Designing a minibinder against ribosomal protein L7Ae

The target is ribosomal protein L7Ae from Thermanaeromonas.

Target sequence: MERKVREIFGLALRARKLAWGARAVKAGLKKGEIHFVWIAKDASSRLQEDFQQACRRAGVKIAIGGTKQELGCALGKEPCAVIGLKDIGFASLIQQALKGVDGKSLR

Starting binder: SEEELVEKYLEELERLYRDFERYLEKLKNKELREQALSQAEAFFNLAKNAIREAPYDEEEDEGGLSPEERYEEVLEAFKEFLEEEIEDIKEEQQ

Predicted starting complex, target first:
Amino acid sequence: MERKVREIFGLALRARKLAWGARAVKAGLKKGEIHFVWIAKDASSRLQEDFQQACRRAGVKIAIGGTKQELGCALGKEPCAVIGLKDIGFASLIQQALKGVDGKSLR
Amino acid sequence: SEEELVEKYLEELERLYRDFERYLEKLKNKELREQALSQAEAFFNLAKNAIREAPYDEEEDEGGLSPEERYEEVLEAFKEFLEEEIEDIKEEQQ
């Protein structure tokens, strides 16, 4: 996971604009509070498919990357499969950073 | 005081941002400069808000960090973000 992405997640956590864990992120998607989702590449295929569908229905962008261990480390917490950004500013910043890296990773 | 602590970290964030602006003024590639400034400004504003909102939750044990430890982590996150931007800029200019 790229350093810029890790720093954005860390800041979102400190700003209380981060939902962590599949249950919190799914609930936030249903409420319209989530503006970007990140899911670990070692999350189960079923979980990945579930969140891709949920994000499509909500019009929310999703990225797949890193391991559960890496996501947990970035948050200073236990391994985590799914995180969501609860703020449009954070969502815009991370998408901008991802475009700078490869220019085609977002859908 | 809590207000003095908040102001201390806001001033440090602003110093980092202004130093980065000065670095960017030296770039000949206008598109890189504008892109880097946009990202840095966005992070800077989000970081300021993170610090300003934290005093209202001082009594909560959020992730096991004290308010000052949280502010220090915000400042370090901005530092690391800016350092990564500088590294990316150097790679793009090669």
């Amino acid at each position: 996971m790229e350093r810029k992405v890790r720093e954005i997640f860390g800041l979102a956590l400190r700003a209380r604009k981060l939902a962590w864990g599949a249950r919190a992120v799914k609930a936030g998607l249903k409420k319209g509070e989530i503006h970007f989702v990140w899911i670990a590449k070692d999350a189960s295929s079923r979980l990945q498919e579930d969140f891709q569908q949920a994000c499509r229905r909500a019009g929310v962008k999703i990225a797949i990357g890193g391991t559960k261990q890496e996501l947990g480390c970035a948050l200073g917490k236990e391994p985590c499969a799914v995180i969501g950004l609860k703020d449009i500013g954070f969502a815009s910043l991370i998408q901008q950073a991802l475009k700078g890296v490869d220019g085609k990773s977002l859908r | 005081s809590e207000e003095e602590l908040v102001e201390k970290y806001l001033e440090e964030l602003e110093r980092l941002y202004r130093d980065f602006e000065r670095y960017l003024e030296k770039l000949k590639n206008k598109e890189l400069r504008e892109q880097a400034l946009s990202q840095a400004e966005a992070f800077f504003n989000l970081a300021k808000n993170a610090i300003r909102e934290a005093p209202y939750d001082e009594e909560e044990d959020e992730g096991g960090l004290s308010p000052e430890e949280r502010y220090e982590e915000v400042l370090e996150a901005f530092k690391e973000f800016l350092e990564e931007e500088i590294e990316d800029i150097k790679e793009e200019q090669q």

All structures and outcomes here are computed, and none has been measured.

Trial 1. Problem: With the starting binder as the template, what does p.Leu46Met do in helix 2? Solution: It is predicted to destabilize the complex greatly. Leucine rests against target Gly89, Phe90 and Leu93, whereas methionine misses Leu93, and binder Arg70 also leaves target Arg14. Branched leucine probably fits this nonpolar patch better.

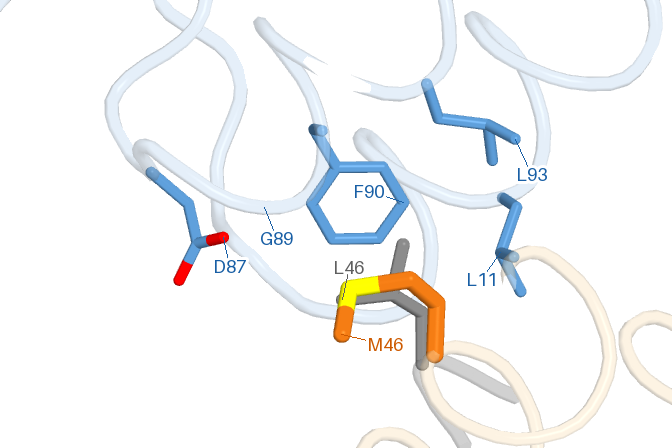
Binder p.Leu46Met near target Gly89, Phe90 and Leu93, with the old side chain gray, the new one orange and target residues blue. Dashes in these pictures mark polar contacts in a single prediction; the text goes by what most predictions agree on, which may be fewer bonds.

Trial 2. Problem: How does the binder's loop take p.Asp57Glu? Solution: The modelled interface deteriorates. Aspartate only grazes target Arg16, while the longer glutamate lies against it and forms a salt bridge. Binder Arg70 loses contact with target Arg14, however, which may outweigh the new charge pair.

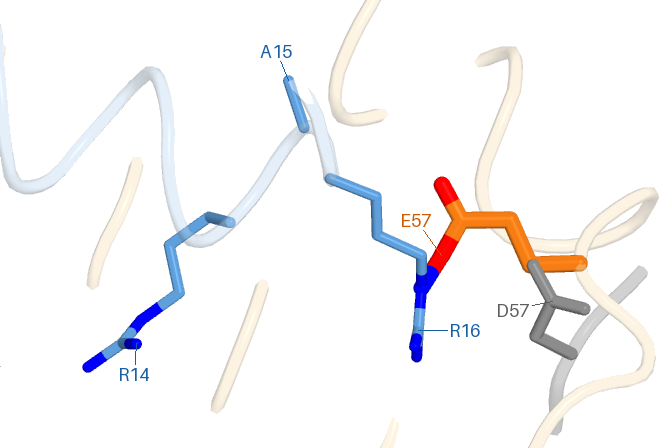
Binder p.Asp57Glu near target Arg14, Ala15 and Arg16.

Trial 3. Problem: What follows from p.Asp88Gln in helix 3? Solution: The prediction is essentially unchanged. A salt bridge to target Lys4 gives way to packing on that lysine and hydrogen bonds with it and target Glu2. Binder Gln39 also gains a hydrogen bond to Lys4. These contacts seem to compensate for the lost charge.

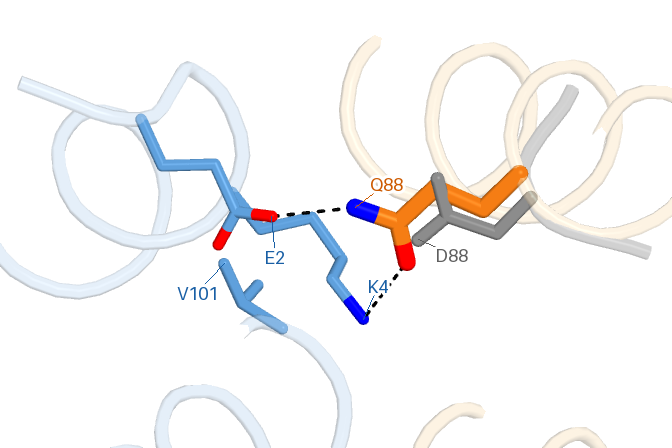
Binder p.Asp88Gln near target Glu2 and Lys4.

Trial 4. Problem: Does shortening an acid in helix 3 with p.Glu84Asp matter? Solution: It comes out about level in the prediction. Both acids form a salt bridge with target Arg3. Aspartate stops packing on target Lys4 and sits near target Glu7 instead of Glu2, apparently trading one repulsion for another.

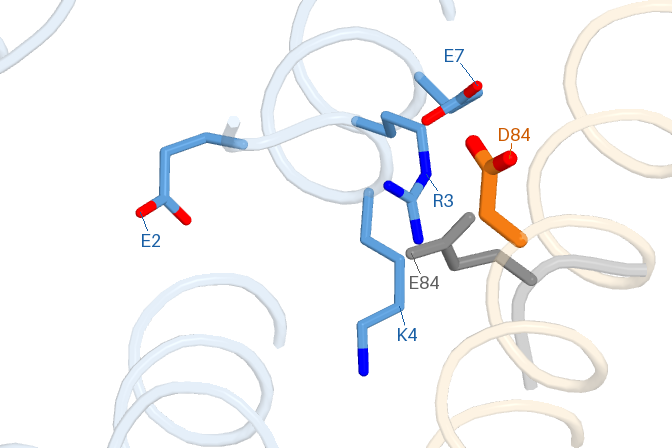
Binder p.Glu84Asp near target Glu2, Arg3, Lys4 and Glu7.

Trial 5. Problem: What is the effect of p.Val74Ile in helix 3? Solution: The modelled interface improves, and this design becomes the template. Both side chains touch target Leu11 and Arg14. With the partners unchanged, isoleucine's extra carbon may simply fill the space between them more snugly.

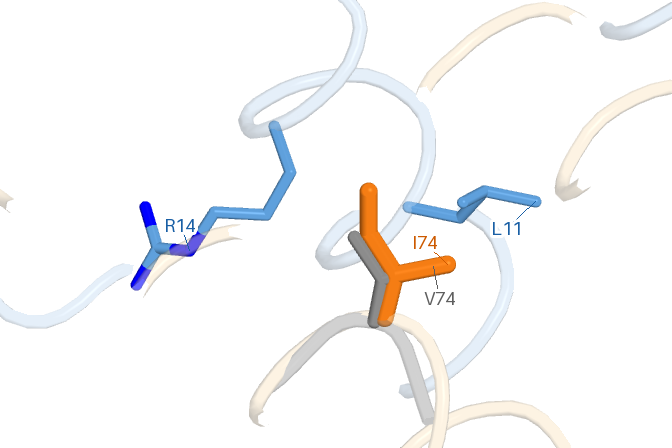
Binder p.Val74Ile near target Leu11 and Arg14.

Trial 6. Problem: How does p.Glu84Ile fare in helix 3? Solution: It is predicted to stabilize the complex and joins the template. Isoleucine gives up the salt bridge to target Arg3 but still lies against Arg3 and Lys4, whose long stems offer nonpolar surface. Binder Gln39 gains a hydrogen bond to target Lys4. Unlike either acid, isoleucine brings no negative charge near the target's glutamates, which plausibly contributes.

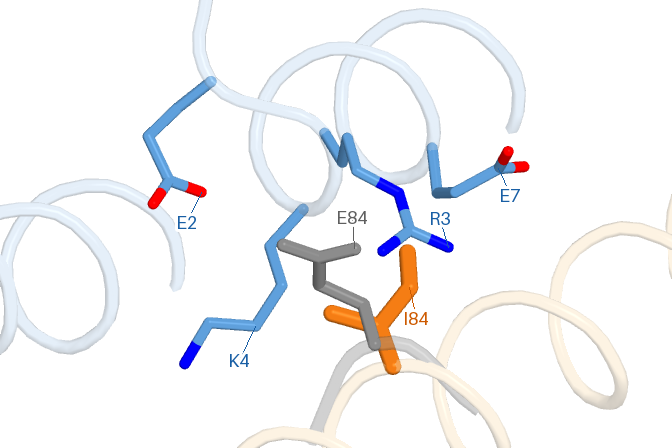
Binder p.Glu84Ile near target Glu2, Arg3, Lys4 and Glu7.

Trial 7. Problem: What happens with p.Glu62Asp + p.Glu80Asn, in the loop and helix 3? Solution: The pair comes out ahead in the prediction, and both enter the template. Binder Glu62 had no lasting target contact, but Asp62 makes a backbone hydrogen bond with target Arg14 and a salt bridge with Arg16, while binder Asp61 loses its own bridge to Arg16. Asn80 still touches target Glu7, now without charge repulsion. Binder Glu73 and Glu85 gain packing on target Arg14 and Lys4, respectively. Neither substitution can be credited alone.

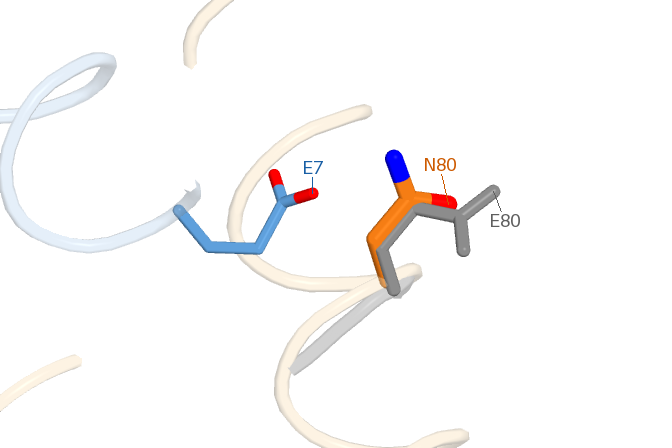
Binder p.Glu80Asn near target Glu7.

Trial 8. Problem: What does removing a methyl group from helix 2 with p.Ala50Gly do? Solution: The predicted effect is negligible, so alanine stays. Alanine nestles against target Ala15, which glycine hardly reaches. That small contact appears to contribute little.

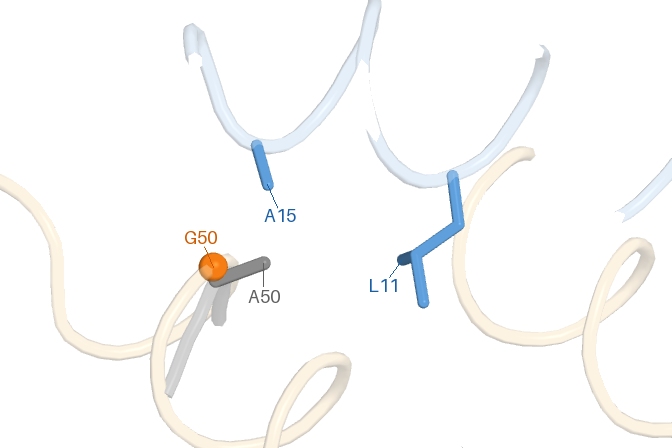
Binder p.Ala50Gly near target Leu11 and Ala15.

Trial 9. Problem: And p.Ala50Met at the same site? Solution: This is expected to hurt. Methionine reaches beyond target Ala15 to Leu11 and Arg14, but binder Ala47 leaves Leu11, and binder Ala54 and Pro55 lose their backbone hydrogen bonds with target Arg16. The added bulk probably displaces its neighbors.

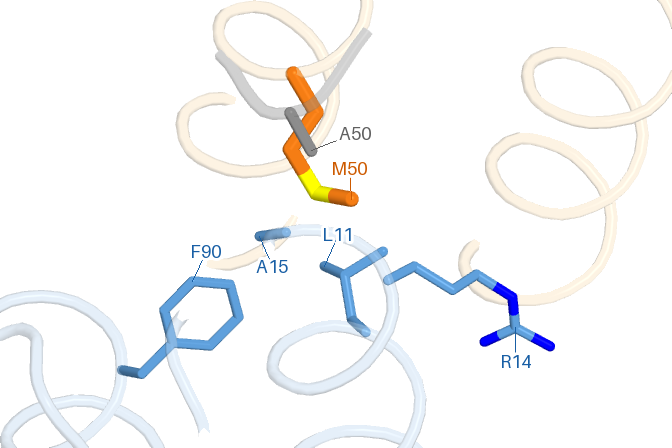
Binder p.Ala50Met near target Leu11, Arg14 and Ala15.

Trial 10. Problem: How does p.Ala50Lys compare with the template? Solution: It falls far behind in the prediction. Lysine keeps contact with target Ala15, touches Arg14 and hydrogen-bonds to its backbone. Binder Asp57 and Glu59 gain polar contacts with target Arg16, and binder Ala42 meets target Leu93, yet the losses seen with methionine recur. Crowding is again likely, perhaps worsened by positive charge beside the target's arginines.

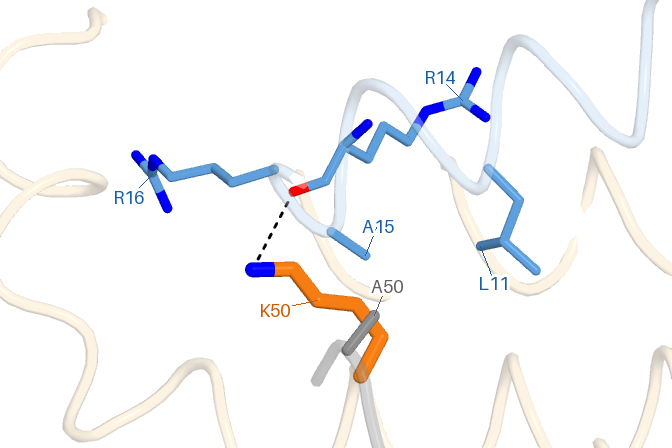
Binder p.Ala50Lys near target Arg14, Ala15 and Arg16.

Trial 11. Problem: What comes of p.Leu46Phe + p.Ala77Val, in helices 2 and 3? Solution: The modelled interface deteriorates sharply. Phe46 retains target Gly89 and Phe90 but misses Leu93. Ala77 only brushed target Glu7, whereas Val77 meets target Leu11. Binder Ser38 loses its hydrogen bond to target Gln96, and binder Ala54 and Asp57 lose contacts with target Arg16. The loss of Leu93 echoes trial 1, though either substitution could be responsible for the outcome.

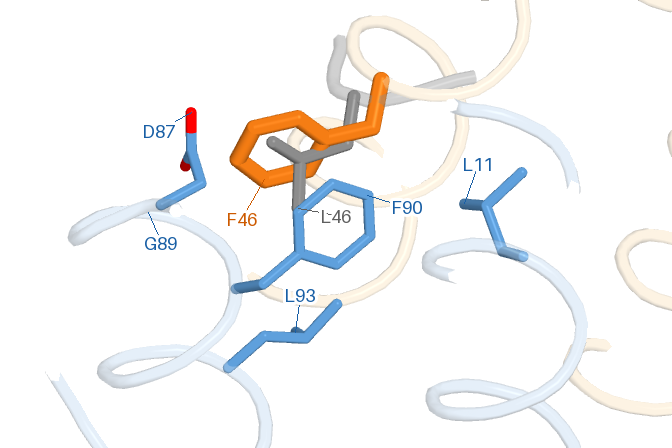
Binder p.Leu46Phe near target Gly89, Phe90 and Leu93.

Trial 12. Problem: What about p.Tyr56Val + p.Phe81Tyr, in the loop and helix 3? Solution: Together they are expected to hurt. Position 56 loses its faint contact with target Arg16. Tyr81 keeps target Lys4 and Ile8 but drops Glu7. Binder Ser38 loses its bond to target Gln96, and binder Gln39 parts from target Lys4 and Leu93. The added hydroxyl may disturb helix 2, but its effect is not isolated.

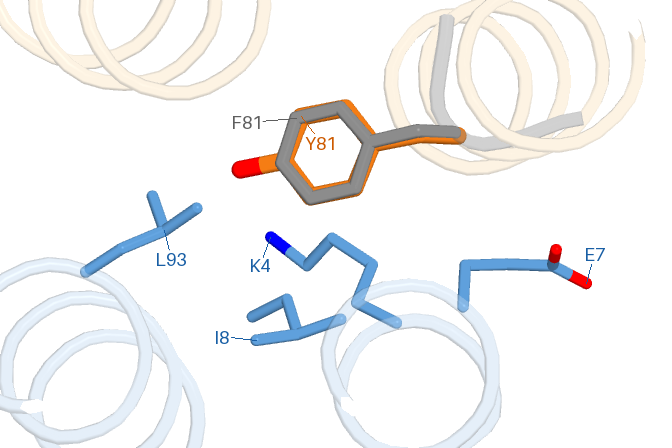
Binder p.Phe81Tyr near target Lys4, Glu7 and Ile8.

Trial 13. Problem: How does p.Ala42Ser + p.Glu73Met, in helices 2 and 3, turn out? Solution: The pair is predicted to destabilize the complex. Ser42, like alanine, skims target Leu93, and now also Gln96. Met73 still lies along target Arg14 but cannot form glutamate's salt bridge. The binder shifts on the target, and its loop residues Ala54, Asp57 and Asp62 lose contacts with target Arg16 or Arg14. The missing charge pair is a plausible but unproven cause.

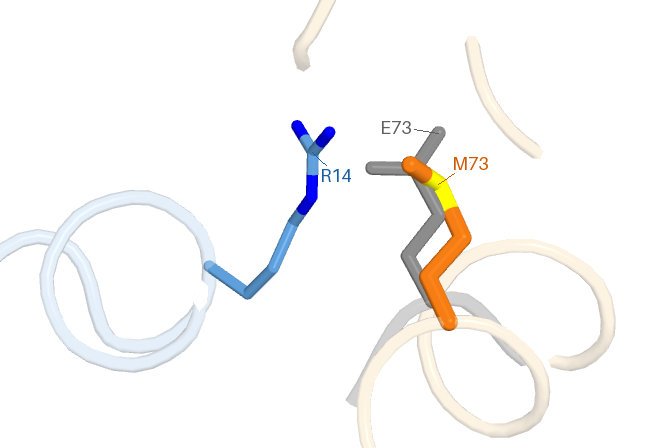
Binder p.Glu73Met near target Arg14.

Trial 14. Problem: What does an aromatic ring in the loop, p.Glu60Tyr, do? Solution: The modelled interface holds steady, and glutamate is retained. Both residues rest against target Arg16, suggesting that this contact does not require an acid.

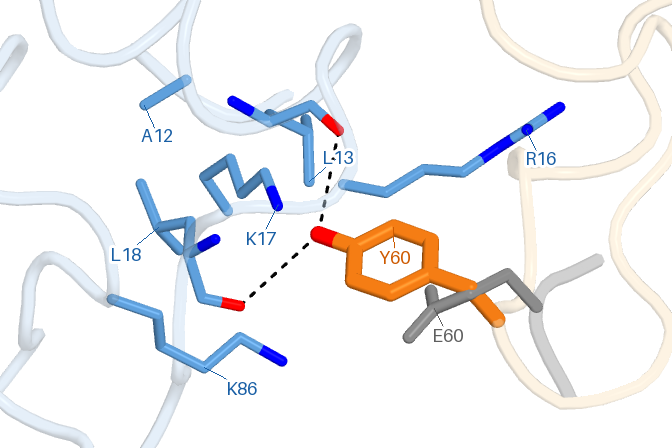
Binder p.Glu60Tyr near target Arg16, Lys17 and Lys86.

Trial 15. Problem: How does the loop respond to p.Asp57Trp? Solution: The design comes out behind in the prediction. Aspartate in this template touches target Arg16. Tryptophan adds target Ala15, and binder Ala42 gains target Leu93, but binder Ala54, Pro55 and Glu60 all lose contacts with Arg16. As with glutamate, a larger residue here seems to gain contacts at others' expense.

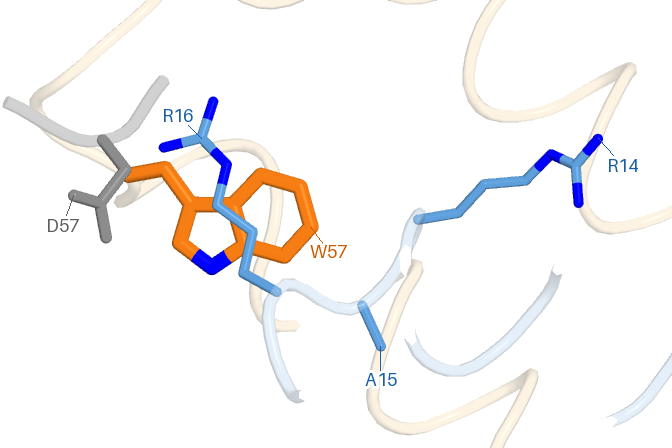
Binder p.Asp57Trp near target Ala15 and Arg16.

Trial 16. Problem: What results from p.Asp57Glu + p.Ile74Gln, in the loop and helix 3? Solution: The combination is expected to hurt badly. Glu57 again adds a salt bridge to target Arg16. Gln74 keeps target Leu11 and Arg14 and hydrogen-bonds to the latter's backbone. However, binder Ala54 and Pro55 lose backbone hydrogen bonds with Arg16, as does Asp62 with Arg14. Glu57 was unfavorable alone on an earlier template, and a polar amide beside Leu11 may add to the cost.

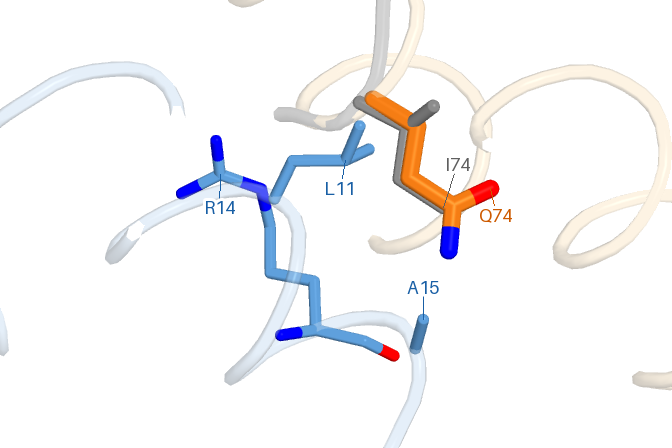
Binder p.Ile74Gln near target Leu11 and Arg14.

Trial 17. Problem: What does p.Phe81Met do in helix 3? Solution: It is predicted to destabilize the complex. Methionine keeps target Lys4 and Ile8 but loses Glu7. Binder Ser38 loses its bond to target Gln96, and binder Gln39 leaves Leu93 and Gln96. The resemblance to trial 12 suggests that phenylalanine's plain ring helps seat helix 2.

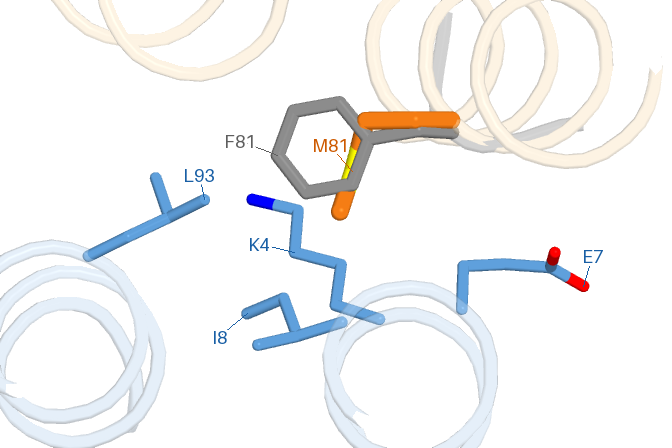
Binder p.Phe81Met near target Lys4, Glu7 and Ile8.

Trial 18. Problem: What is the effect of p.Ala42Asp in helix 2? Solution: The prediction scarcely moves, so the template stands. A glancing contact with target Leu93 is replaced by a hydrogen bond to target Gln96. The bond may only repay the cost of taking aspartate out of water.

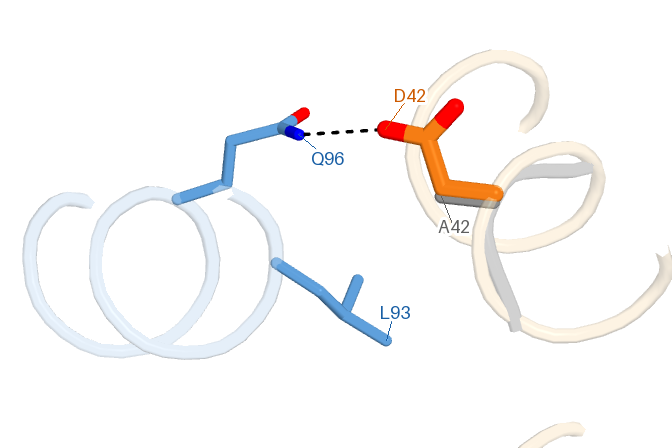
Binder p.Ala42Asp near target Leu93 and Gln96.

The best design is the template from trial 7, carrying p.Glu62Asp + p.Val74Ile + p.Glu80Asn + p.Glu84Ile. It comes out far ahead of the starting binder in the prediction, and its interface is modelled with confidence.

Final binder: SEEELVEKYLEELERLYRDFERYLEKLKNKELREQALSQAEAFFNLAKNAIREAPYDEEEDDGGLSPEERYEEILEAFKNFLEIEIEDIKEEQQ

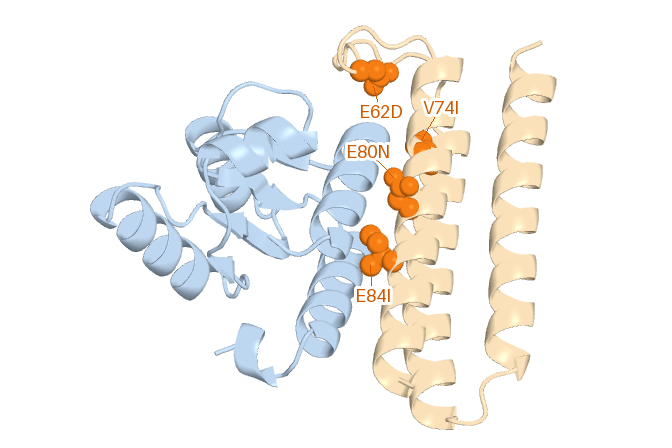
The final complex, with the target pale blue, the binder pale orange and side chains that differ from the start as orange spheres.

For this target, the predictions favor well-fitted nonpolar side chains: binder Leu46 against target Gly89, Phe90 and Leu93, Ile74 against Leu11 and Arg14, Phe81 against Lys4, Glu7 and Ile8, and Ile84 along Arg3 and Lys4. Binder Phe43, never varied, also spans target Glu7, Ile8, Leu11 and Leu93. Binder position 50 is best kept small, and aspartate is preferred at 57. On evidence from paired substitutions only, the predictions also favor binder Asp62 and Glu73 facing target Arg16 and Arg14, and neutral Asn80 beside target Glu7. Binder positions 42, 60 and 88 tolerate the single substitutions tried. The changes to avoid are bulk or positive charge at 50, larger residues at 57, replacements for Leu46 or Phe81, and new contacts that cost the loop its backbone hydrogen bonds with target Arg14 and Arg16.